User: What is the target?

Model: It is a PncC-family amidohydrolase from Chitinophaga, possibly just one domain of the protein.

User: Here are the sequences.

Target: MIDHVNYIHDHCLANGLTVAVAESVTAGQLQLNFSRATNASQFFQGGITAYNTGQKVKHLQVEPIHALECNAVSQQVAIQMALGVCALFNSTVGIAATGYATPAPELGIYTLYAYYAITCKGLVLAAGKIVPIAKDPEEVMQEYAQKIIDACCRHFKERENMEAAEQIN

Starting minibinder, 73 residues: RYRFSSDDSRRIFRRMMELLEAHDDDGFERFVAEIEEEGELSAAQLRALFRVLLTAAPMDPEIARLLRRYIDR

Where is the site?

Model: The binder's first and third helices face a stretch of helix and loop running from target Asn52 to Leu68. Every structure and outcome here is computed, and nothing is measured.

User: With the starting binder as the reference, what does Ser9→Met + Leu49→Phe do?

Model: This candidate is a poorer predicted binder. In helix 1, Met9 touches target Glu63 and Ile65 but gives up serine's hydrogen bond to Glu63, a plausible cost. In helix 3, Phe49 covers target Pro64 and Ile65 just as leucine does.

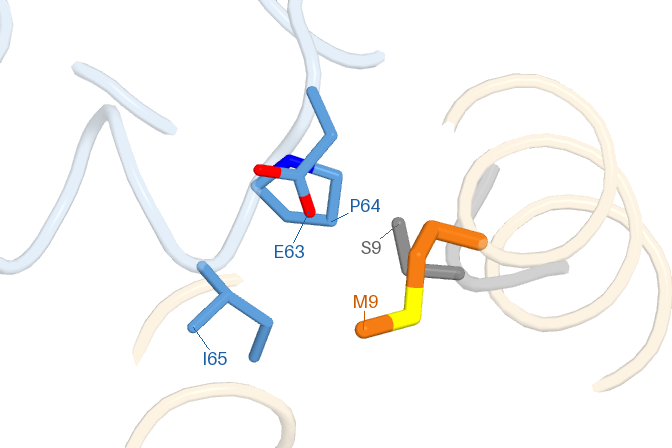
Ser9→Met beside target Glu63, Pro64 and Ile65, with the old side chain gray, the new one orange and target residues blue. Here and below, any dashes link polar atoms that lie close in one sampled model; some don't hold up in repeat predictions, and the text doesn't count them.

User: And Ser9→Lys + Arg10→Phe?

Model: It is far inferior by the score. No reliable pose emerges, so the new contacts are unknown. The replacements remove two neighboring hydrogen bonds, from binder Ser9 to target Glu63 and from binder Arg10 to the target Gln61 backbone, which may anchor helix 1.

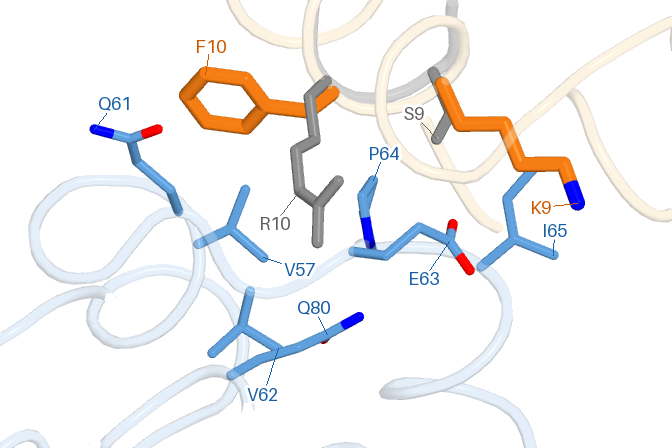
Ser9→Lys + Arg10→Phe near target Gln61, Glu63 and Pro64.

User: What about Phe4→Leu + Arg10→Glu?

Model: The calculation disfavors it. Leu4, in the binder's opening loop, loses phenylalanine's contact with target Ile65. Glu10 touches target Gln61 but cannot donate arginine's hydrogen bond, and its negative charge probably suits nearby target Glu63 poorly.

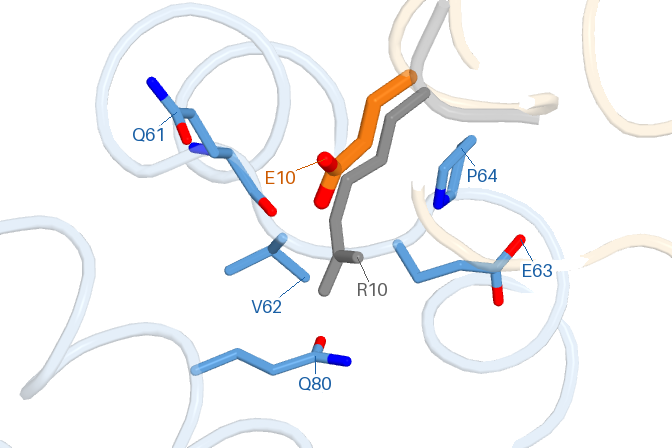
Arg10→Glu near target Gln61 and Glu63.

User: How does Ser6→Gln + Thr55→Gln fare?

Model: It outperforms in silico and becomes the reference. In helix 1, Gln6 keeps serine's contact with target Glu63, while its longer amide side chain hydrogen-bonds to target Gln76 and Gln80. In helix 3, binder Gln55 retains the bond to the target Gly54 backbone, adding contact with target Asn52 and a backbone hydrogen bond with the target's own Gln55. Either replacement could account for the gain.

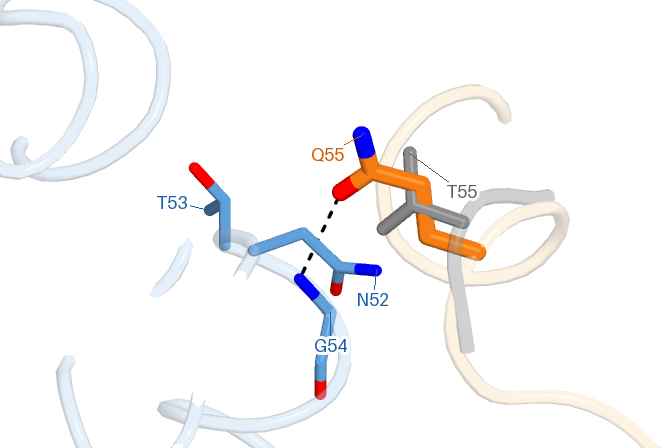
Thr55→Gln beside target Asn52, Thr53 and Gly54.

User: Next, Gln55→Asn + Ala56→Tyr?

Model: This one is inferior by the score. Binder Asn55 bonds to the backbone of target Thr53 and Gly54 but loses the link to target Gln55. Next to it, Tyr56 keeps alanine's contacts with target Gly54 and Lys58, touches target Gln55 and hydrogen-bonds to Lys58. Binder Val52 leaves target Val57, however, so the new contacts may disturb central packing.

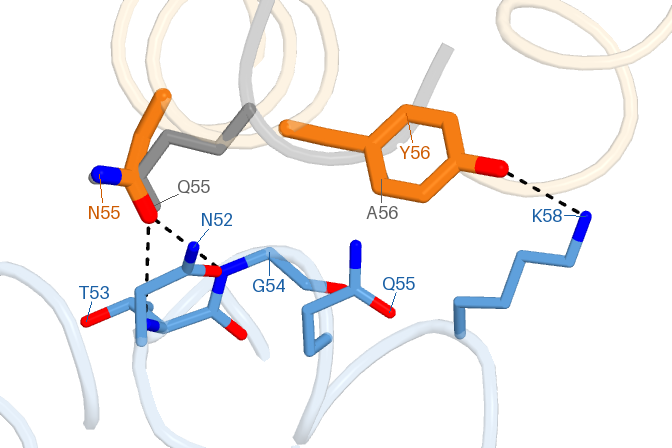
Gln55→Asn + Ala56→Tyr near target Thr53, Gly54, Gln55 and Lys58.

User: What happens with Phe13→Trp + Ala48→Glu?

Model: It underperforms in silico. Trp13, in helix 1, adds target Lys58 to phenylalanine's partners, Val57 and Pro64. Glu48, in helix 3, rests on target Leu68, which alanine only grazes. Yet binder Phe4 and Leu49 lose target Ile65, and binder Val52 loses target Pro64, suggesting that extra bulk unsettles the hydrophobic patch.

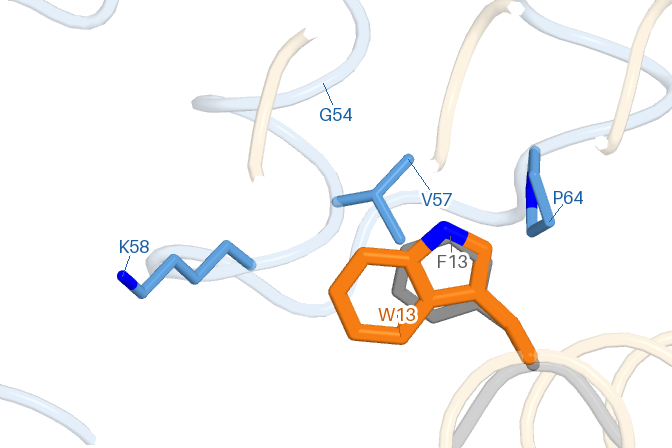
Phe13→Trp near target Val57, Lys58 and Pro64.

User: And Leu49→Val + Gln55→Thr?

Model: The score is essentially level, and the reference stays. Val49 keeps target Ile65 but misses Pro64, while binder Thr55 holds only the bond to target Gly54. A salt bridge from binder Glu21 to target Lys58, present at the start, returns and may compensate. The tie hints that glutamine is dispensable at binder position 55.

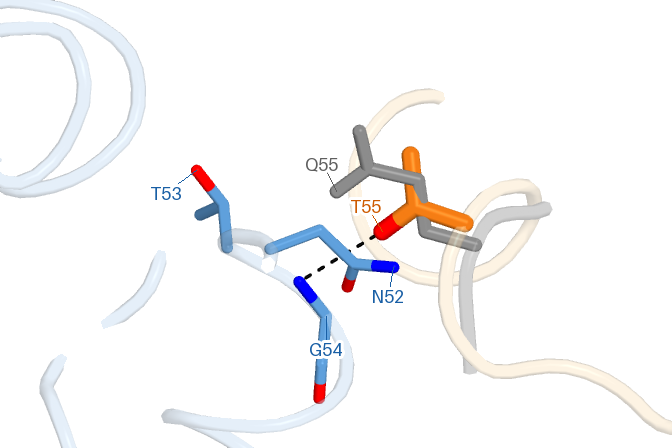
Gln55→Thr beside target Asn52, Thr53 and Gly54.

User: What of Ala48→Arg + Ala56→Pro?

Model: The pair is disfavored by the calculation. Arg48 gains packing on target Leu68 and a salt bridge to target Glu69, while Pro56 keeps alanine's contacts. Proline lacks a backbone NH and may distort helix 3, and binder Phe13 and Val52 lose target Pro64 and Val57, respectively.

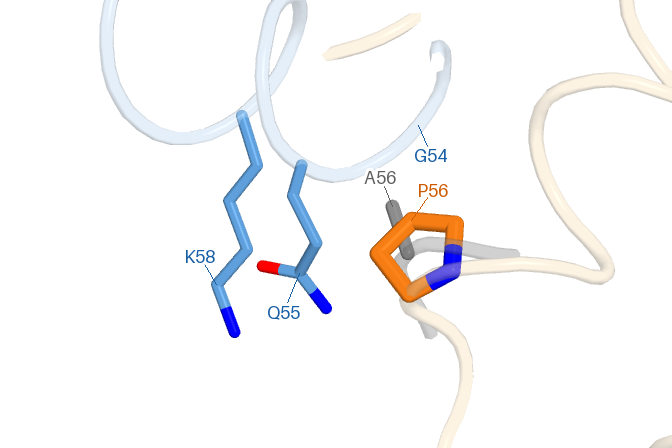
Ala56→Pro near target Gly54, Gln55 and Lys58.

User: How about Arg10→Val + Ala56→Thr?

Model: That gives a poorer predicted binder. Val10 touches target Gln61 but loses arginine's hydrogen bond and its contact with target Glu63. Thr56 keeps target Gly54 but not Lys58. Both new side chains branch close to the backbone, which may also suit these helices poorly.

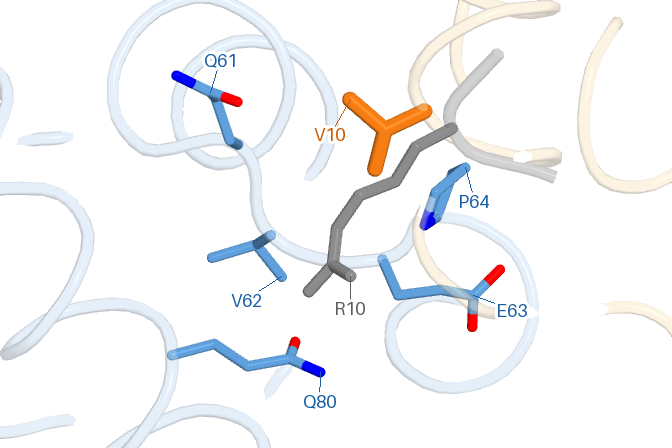
Arg10→Val near target Gln61 and Glu63.

User: And Gln6→Leu + Gln55→Tyr?

Model: By the score, it is inferior. Leu6 still touches target Glu63 but cannot hydrogen-bond to target Gln76 or Gln80. Binder Tyr55 lies against target Asn52 and Thr53 without glutamine's hydrogen bonds. Packing alone seems a weak substitute at these polar edges.

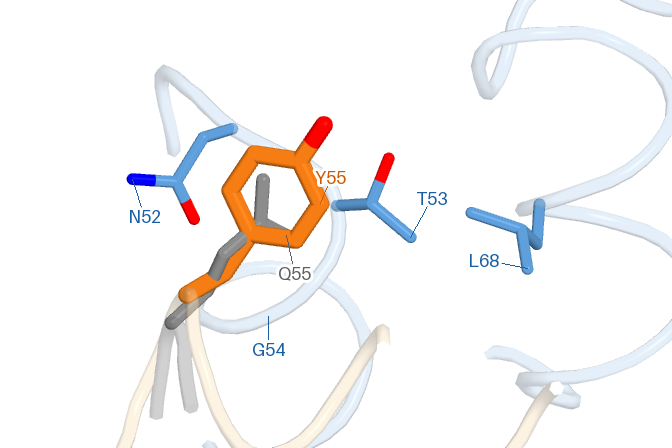
Gln55→Tyr near target Asn52, Thr53 and Gly54.

User: What does Leu49→Gly + Ala56→Glu do?

Model: It underperforms in silico, and the pose moves. Gly49, with no side chain, hardly reaches target Pro64 and Ile65. Glu56 trades alanine's packing for hydrogen bonds along target Asn52 to Gly54. Binder Phe13 and Val52 both leave target Val57, so the polar gains apparently fail to offset the lost hydrophobic contact.

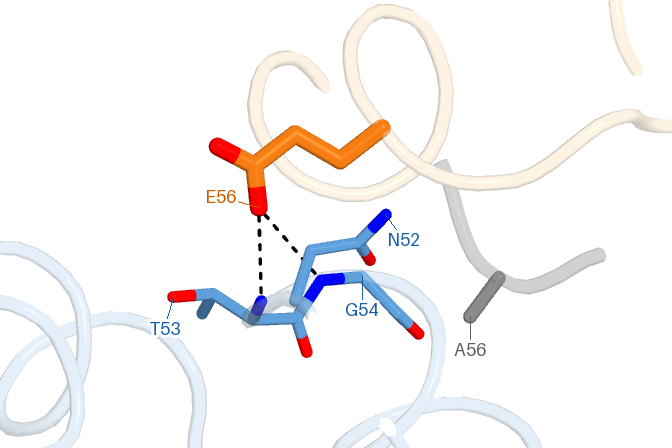
Ala56→Glu near target Asn52, Thr53 and Gly54, with the old binder laid onto the new pose.

User: And Ser9→Thr + Arg10→Glu?

Model: The calculation strongly disfavors it, and no dependable pose results. The serine and arginine that hydrogen-bond to target Glu63 and Gln61 are both gone. Glu10 does less harm in the earlier candidate retaining Ser9, so even threonine may fit poorly here, though other differences blur the comparison.

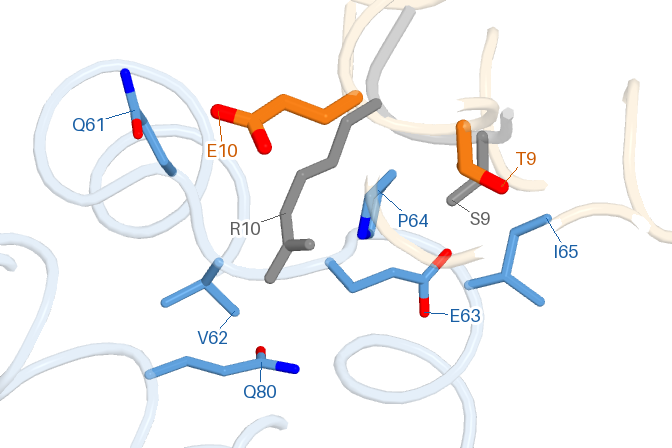
Ser9→Thr + Arg10→Glu near target Gln61, Glu63 and Pro64.

User: How does Arg14→Asn + Met17→Leu compare?

Model: It is a better predicted binder and becomes the reference. Neither old helix 1 residue touches the target consistently. Now Asn14 hydrogen-bonds to target Gln61, and Leu17 lies against target Lys58, whose long hydrocarbon stem can suit leucine. Binder Glu21 also regains its salt bridge to that lysine. The credit cannot be divided between the replacements.

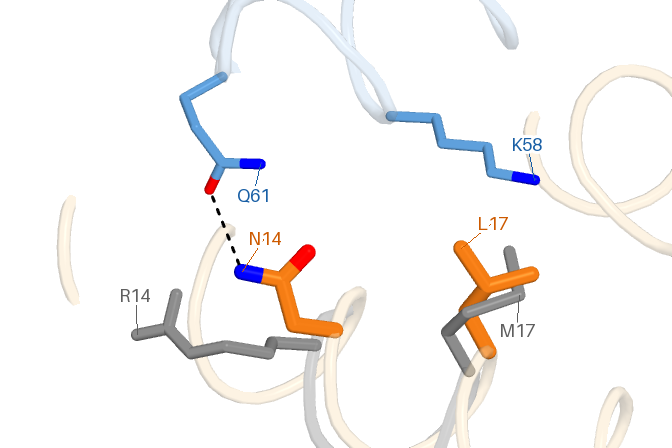
Arg14→Asn + Met17→Leu beside target Lys58 and Gln61.

User: What about Arg10→Gly + Asn14→Arg?

Model: This candidate is inferior by the score. Gly10 has no lasting target contact and Arg14 only brushes target Gln61, so both hydrogen bonds to that residue disappear. Glycine may also loosen helix 1, consistent with binder Gln6 losing its bond to target Gln80.

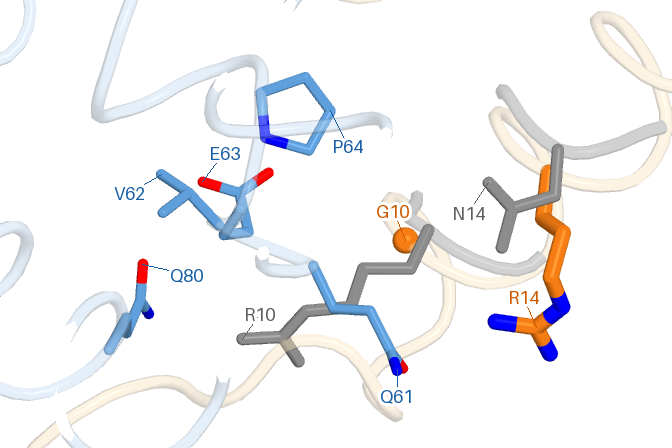
Arg10→Gly + Asn14→Arg near target Gln61 and Glu63.

User: And Ile35→Val + Glu40→Leu?

Model: The calculation favors it, making it the reference. Neither position, in helix 2 and the following loop, steadily contacts the target before or after. Binder Gln6 gains a hydrogen bond to target Glu63, but direct contacts do not explain the result; an effect on the binder's fold is possible.

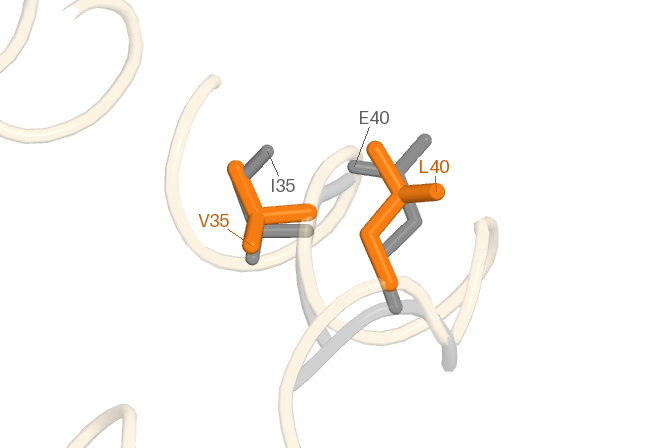
Ile35→Val + Glu40→Leu, with no target residue close enough to draw.

User: Which design is best overall?

Model: That last candidate, which is far superior to the start by the score and has a confidently predicted interface. It carries Ser6→Gln + Arg14→Asn + Met17→Leu + Ile35→Val + Glu40→Leu + Thr55→Gln.

Final sequence: RYRFSQDDSRRIFNRMLELLEAHDDDGFERFVAEVEEEGLLSAAQLRALFRVLLQAAPMDPEIARLLRRYIDR

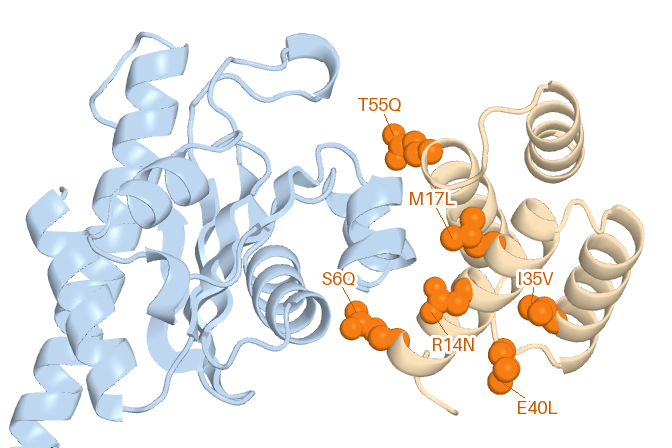
The final complex, with the target pale blue, the binder pale orange and side chains that differ from the start as orange spheres.

User: So what does this target want from a binder?

Model: The predictions favor a hydrophobic center with polar edges, though paired replacements leave individual roles uncertain. Binder Phe4, Phe13, Leu49 and Val52 supply nonpolar cover for target Val57, Pro64, Ile65 and Leu68. Helix 1 carries the main hydrogen bonds: small Ser9 to target Glu63, long, positive Arg10 and the Asn14 amide to target Gln61, and the Gln6 amide to target Glu63, Gln76 and Gln80. Binder Leu17 and Glu21 offer packing and opposite charge to target Lys58. Near target Gly54, the predictions favor glutamine or threonine at binder position 55 and small alanine at 56.

They disfavor candidates that replace Arg10, especially together with Ser9, strip the side chain from binder position 49, or add bulk or new polar contacts at the expense of central packing.